# Fitting a nanobody to a helical face of a DUF6455 protein

A surface that sets greasy side chains beside charged ones poses an awkward chemical problem: a binder must cover the former without stripping water from the latter and leaving them unpaired. The target here, a DUF6455 family protein from Rhodobacterales, offered such a surface, mostly helical, with tryptophan and aliphatic residues next to arginines. No binder described here was made or assayed, and all structures and binding effects are computed predictions.

Target sequence: MSSNILHLGDPVTHFWMTRAVARIMGVNLSDAMAEGALSAKAYSDMVTTCRKCPLVAECQHWLATEAVPQNAAFEGCPNRCTLERLQ

Starting nanobody: QVQLVESGGGLVRPGGSLRLSCAASGSISDFGILGWYRQAPGKQRELVARIILYSIIAYADSVKGRFTISRDNAKNAVYLQMNSLKPEDTAVYYCNADTASFDEVEYWGQGTQVTVSS

Here is the predicted structure of the unmutated complex.
Amino acid sequence: MSSNILHLGDPVTHFWMTRAVARIMGVNLSDAMAEGALSAKAYSDMVTTCRKCPLVAECQHWLATEAVPQNAAFEGCPNRCTLERLQ
Amino acid sequence: QVQLVESGGGLVRPGGSLRLSCAASGSISDFGILGWYRQAPGKQRELVARIILYSIIAYADSVKGRFTISRDNAKNAVYLQMNSLKPEDTAVYYCNADTASFDEVEYWGQGTQVTVSS
């Protein structure tokens, strides 16, 4: 029997991964919300999107190796387009 | 509001060691991104080390293998152990923290001077 259960990554881990990716790209998500560029729902959706991502190990490796600001997220980040738009 | 206060800077000879401490005025258990930055005269502030949660750690290439970042939630402190110091490590070092709120508020300390010189 195949499973229909959606398996989401840990919410605390992915909350911080989402903020860390944004921070490396120079995106302040709180400022984006205050300016009206990002709704609270859209922010919550970004975290959920990150929790569904199959590339967690690749993302964590990127977060551990990127010491300088980047214009783009790691290849395959499902929030890449949203984050680039907020730049 | 959280205040971050750095300490442990000073004058040291090349090859020496220093341990920087960053004391928080409140609990750091809710801080998921903690880091150390440095700024030398005439240069831009650069990342030295970052820890995300407890295990995702990044170092600048220039300090990798010599510096170690750690956190101690019981003491509300972040540390930077600096070994094999070189003159190019001379800078003001700043502690930086991010908290678990929708208000993505970055907190910065006032900085502590590290001078590596003969």

Residues are numbered sequentially along each chain, without an antibody numbering scheme. The nanobody met the target through its three binding loops, CDR1 to CDR3, and part of its framework. Each mutant was built on the running best and compared with it.

## L53F

The L53F variant showed greatly reduced predicted binding. In CDR2, leucine had rested against target T13 and W16, whereas the mutant could not be placed reliably on the target. Phenylalanine is also hydrophobic, but its broad, rigid ring may not have fitted the space.

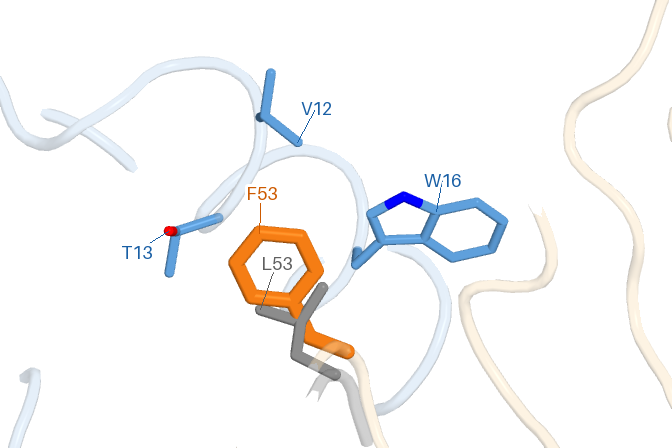
L53F beside target V12, T13 and W16, with the old side chain gray, the new one orange and target residues blue. Here and below, any dashes link polar atoms that lie close in one sampled model; a bond that most other predictions lack is treated as absent in the text.

## G32Y

With G32Y applied, binding was predicted to fall sharply. This CDR1 glycine had only grazed target W16, and tyrosine left no trustworthy binding mode. Glycine can matter by leaving room or by permitting unusual backbone angles, and either might have applied here.

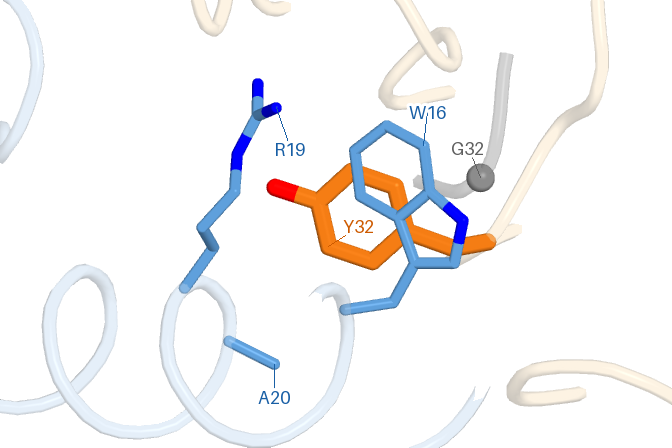
G32Y with target W16, R19 and A20.

## D98E

Engineered into the running best, D98E loosened modelled binding. The CDR3 aspartate had lain against target W16 and formed a salt bridge with R19; the glutamate mutant's placement was uncertain. Since the charge was conserved, the extra methylene probably put the carboxylate in a less useful position.

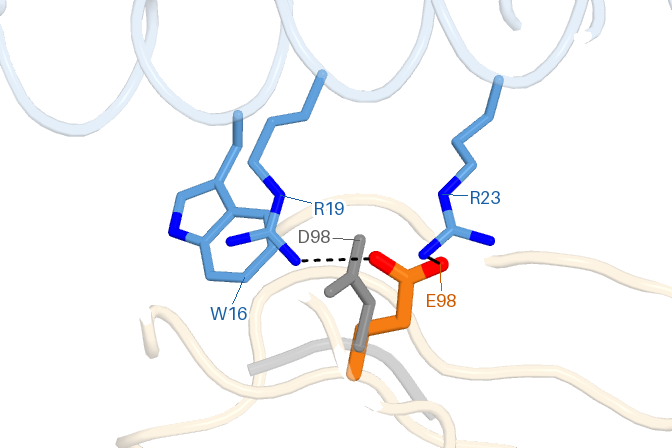
D98E with target W16, R19 and R23.

## I33A

The I33A variant was predicted to bind far more weakly. From CDR1, isoleucine had touched target W16, R19, A20 and R23, spanning about two helical turns. The mutant had no dependable bound structure, plausibly because a lone methyl group left a hollow in the middle of the interface.

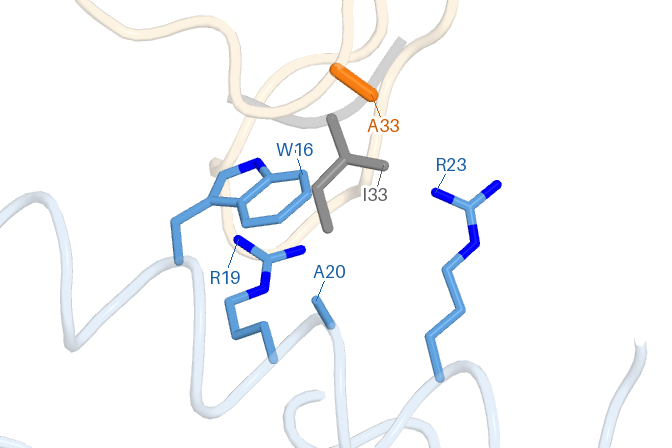
I33A with target W16, R19, A20 and R23.

## I56Q

With I56Q in place, expected binding dropped steeply. This CDR2 isoleucine had covered target Q60, L63 and A64, and no convincing complex emerged with glutamine. An amide is costly to bury without hydrogen-bond partners, which this largely nonpolar patch may not have supplied.

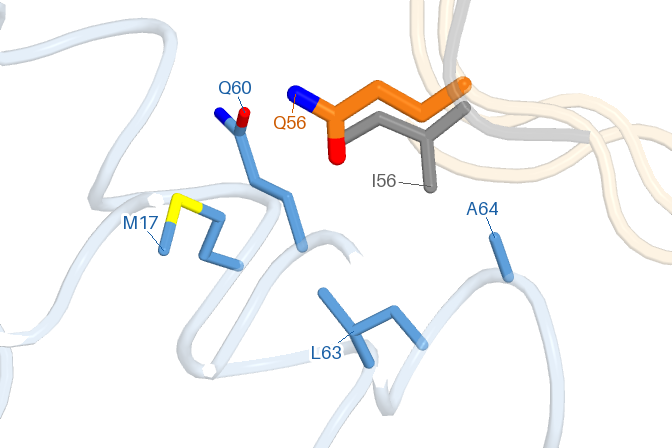
I56Q, with the variant laid onto the earlier design's pose, near target M17, Q60, L63 and A64.

## F102L and E104Y

Introduced together, F102L and E104Y tightened predicted binding, and this mutant became the running best. In CDR3, F102 had contacted target Y43, while L102 settled against target M33, a reasonable hydrophobic partner. E104 had made a backbone hydrogen bond to target S30, but Y104 found no lasting contact. Binder E106 also lost its packing against target R23. Neither mutation was tried alone, so the gain could not be assigned to either.

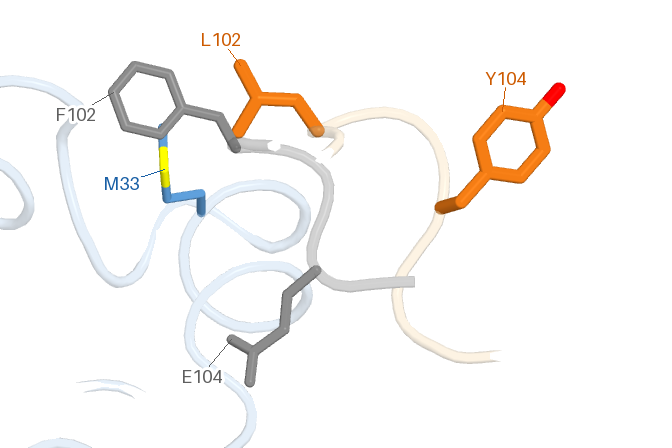
F102L and E104Y near target M33, with the old binder laid onto the new pose.

## V105T

The V105T variant showed improved predicted binding and was carried forward. Valine at this CDR3 position had no steady partner, whereas threonine leaned against target S30. Meanwhile, binder I33 lost contact with target R23. Threonine resembles valine with a hydroxyl replacing one methyl, which may have suited this polar edge of the site.

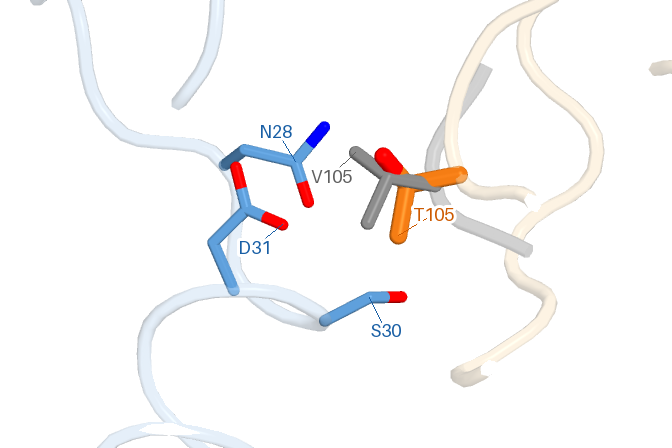
V105T with target N28, S30 and D31.

## D30S

With D30S applied to the binder's CDR1, predicted binding stayed about level, and the mutation was not kept. Aspartate and serine both merely brushed target W16, suggesting that the charge contributed little. Binder S101 gained a backbone hydrogen bond to target S30, with no evident net benefit.

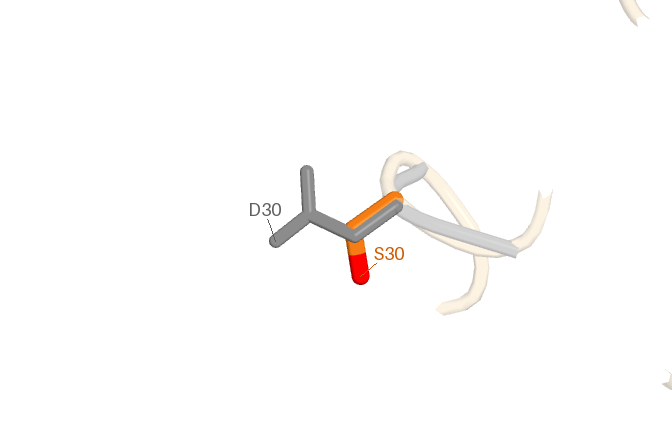
D30S on the binder, with no target residue close enough to be drawn.

## I57P

Placed in the running best, I57P severely weakened modelled binding. The CDR2 isoleucine had hardly reached target A64, yet the proline mutant lacked a credible docked position. Proline removes a backbone NH and restricts the chain, so it may have disturbed the neighbouring contact residues, binder I56 and A58.

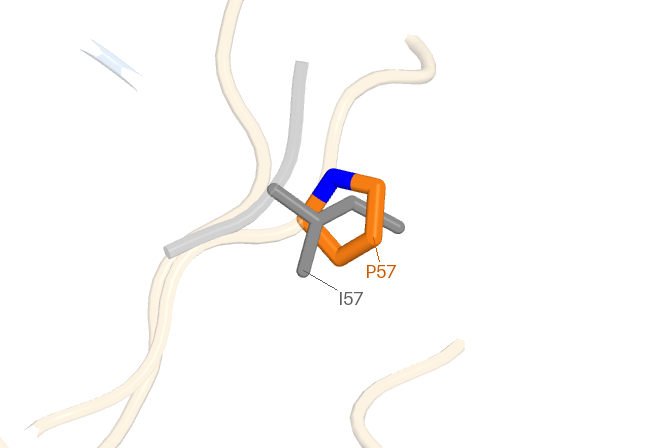
I57P, with no target residue near enough to be shown.

## T105D

The T105D variant showed reduced predicted binding. Aspartate kept threonine's contact with target S30 and added a salt bridge to R19 and a hydrogen bond to N28, but it also sat close to the negatively charged target D31. Binder T99 gained a backbone hydrogen bond to target R19, while binder A100 stopped packing against that arginine. Repulsion and the cost of dehydrating a carboxylate may have outweighed the new bonds.

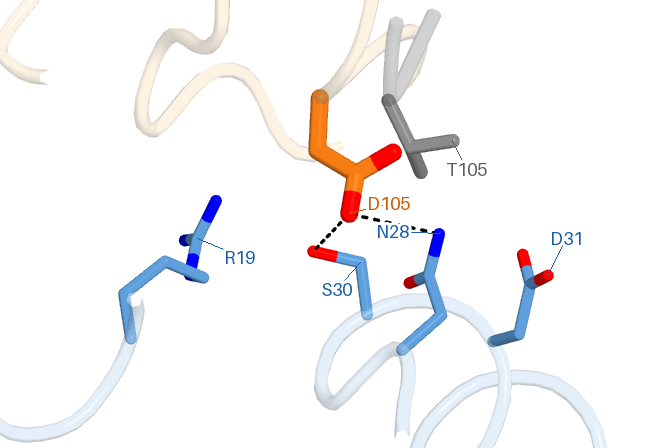
T105D with target R19, N28, S30 and D31.

## A58L

With A58L applied, computed binding was much poorer. The CDR2 alanine had sat against target A64, and the leucine mutant could not be positioned with confidence. Contact between two alanines implies a close approach of the backbones, probably too close for three more carbons.

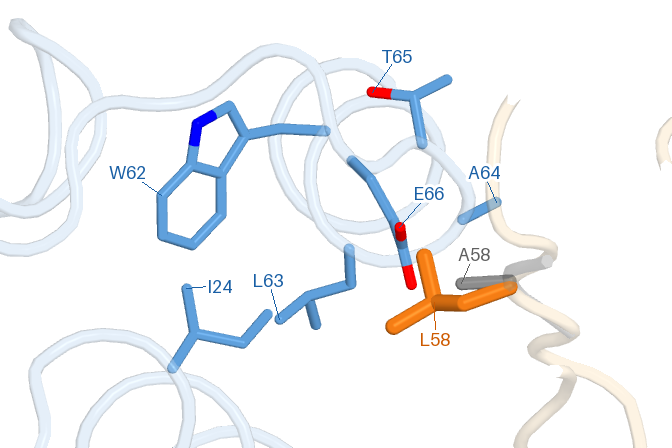
A58L with target I24, W62, L63, A64, T65 and E66.

## T105R

Engineered into the running best, T105R roughly preserved predicted binding and was not adopted. Arginine gave up the contact with target S30 and formed no stable replacement, even with D31. Binder I33 regained target R23, while binder A100 lost its packing on target R19. Across valine, threonine, aspartate and arginine, this position seemed to prefer a polar, nonacidic residue more than any particular contact.

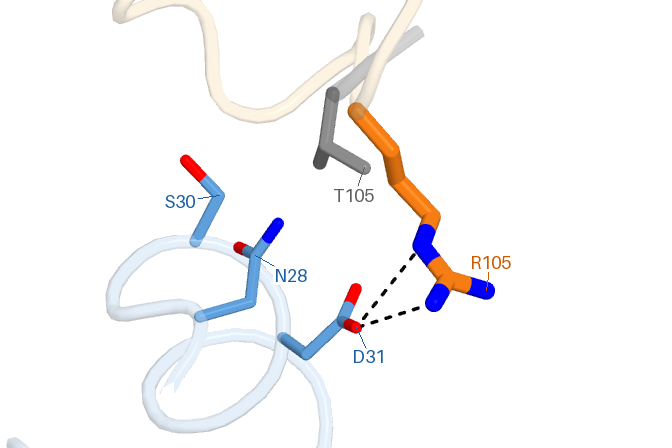
T105R with target N28, S30 and D31.

## A100G

The A100G variant was predicted to bind better and became the running best. In CDR3, alanine had packed against target F15, W16 and R19, with a backbone hydrogen bond to S30. Glycine only skimmed those residues, and binder S101 now made a backbone hydrogen bond to target S30. Thinner packing does not explain a gain, although glycine's flexibility may have let the loop settle more comfortably.

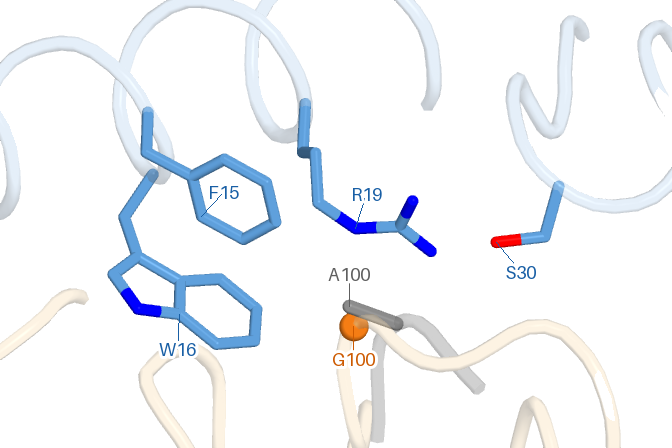
A100G with target F15, W16, R19 and S30.

## I33M and G100A

With I33M and G100A applied together, expected binding declined. Methionine touched target W16, R19 and A20, as isoleucine had, and alanine restored packing against F15, W16 and R19. In CDR2, however, R50 lost its contact with target I24 and its hydrogen bonds to the backbone of L63 and E66. Because G100A undid a favorable mutation, the decline could not be pinned on methionine.

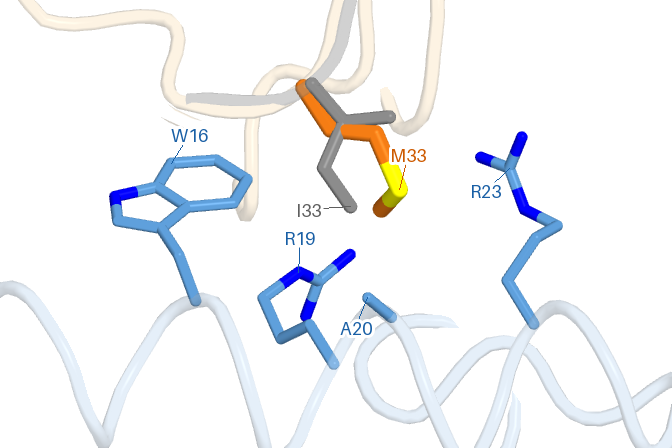
I33M with target W16, R19, A20 and R23.

## I52M

Built into the running best, I52M loosened predicted binding. Both side chains at this CDR2 position contacted target A20 and L63. In the mutant, binder S29 also reached target W16, and binder F31 reached V12 and W16. These contacts did not explain the loss; perhaps flexible methionine filled the space less snugly than branched isoleucine.

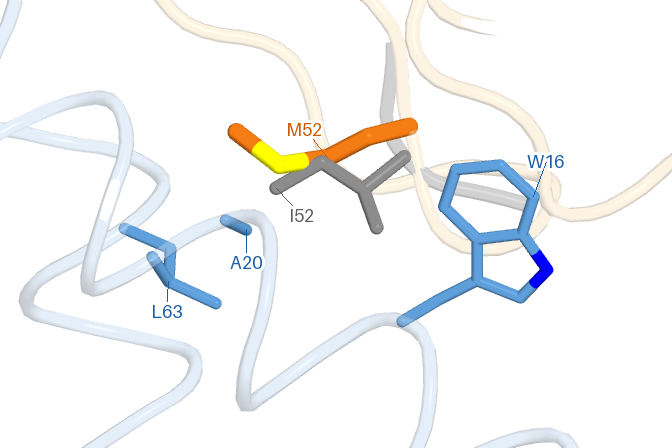
I52M with target W16, A20 and L63.

## L53F

The L53F variant, now made with the altered CDR3, again showed far weaker predicted binding. Leucine had still been lying against target T13 and W16, and phenylalanine again gave no reliable complex. The same result in two backgrounds supported a local shape constraint.

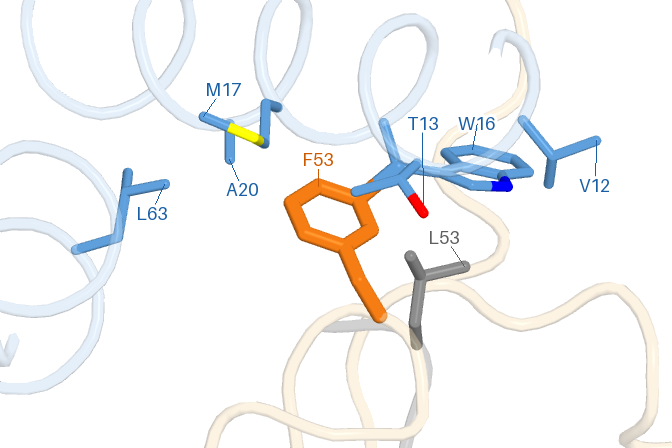
L53F with target V12, T13, W16, M17, A20 and L63.

## G32S

With G32S applied, modelled binding was greatly reduced. Glycine had grazed target W16; serine grazed both W16 and R19, and binder S101 lost its backbone hydrogen bond to target S30. Since small serine and large tyrosine both fared badly, this position probably needed glycine's backbone freedom or its lack of a side chain.

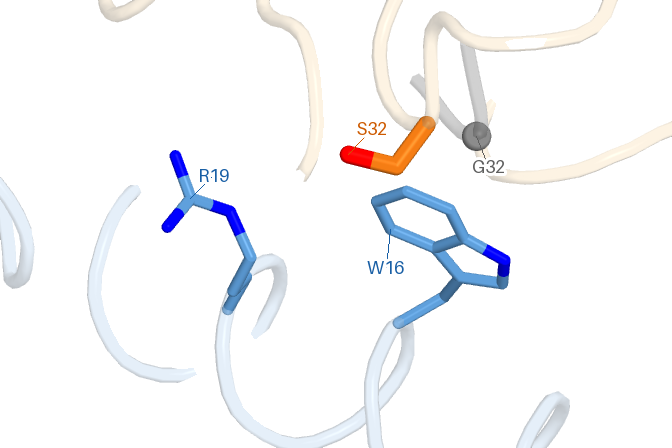
G32S with target W16 and R19.

## The resulting design

The best design overall carried A100G, F102L, E104Y and V105T, all in CDR3. It was predicted to bind far better than the starting nanobody, with a confidently modelled interface.

Final sequence: QVQLVESGGGLVRPGGSLRLSCAASGSISDFGILGWYRQAPGKQRELVARIILYSIIAYADSVKGRFTISRDNAKNAVYLQMNSLKPEDTAVYYCNADTGSLDYTEYWGQGTQVTVSS

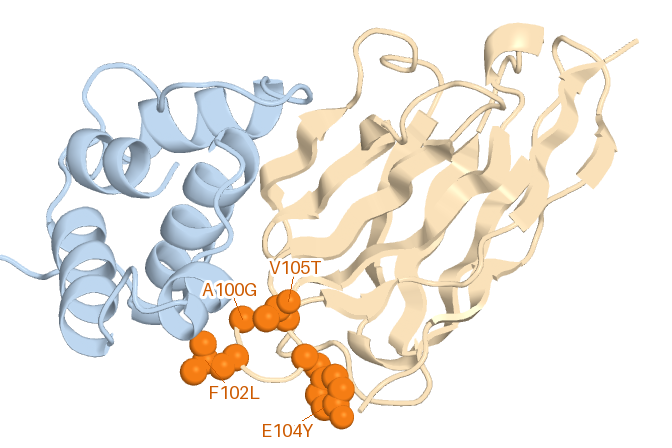
The whole final complex, with the target pale blue, the binder pale orange and side chains that differ from the start as orange spheres.

## What this target wants from a binder

The predictions favored closely fitted aliphatic side chains at the center: binder I33 against target W16, R19 and A20, I52 against A20 and L63, L53 against T13 and W16, and I56 against Q60, L63 and A64. They also favored staying small at binder A58, opposite target A64, and keeping glycine at binder position 32.

Polar partners complemented this core. In the final model, the short acid of binder D98 paired with target R19 and R23, and binder E106, N96 and Y37 also engaged R23. Binder R50 hydrogen-bonded to the backbone of target L63 and E66, and framework L47 covered target A67. Of these binder positions, only 98 was varied.

Near target S30 and M33, the predictions favored glycine at binder position 100, the L102 and Y104 pair, and threonine at 105, where arginine did about as well. They disfavored an acid at 105, proline at 57, added bulk at 32, 53 or 58, alanine at 33, methionine at 52, glutamine at 56 and a longer acid at 98. Extra contacts alone were a poor guide to predicted binding.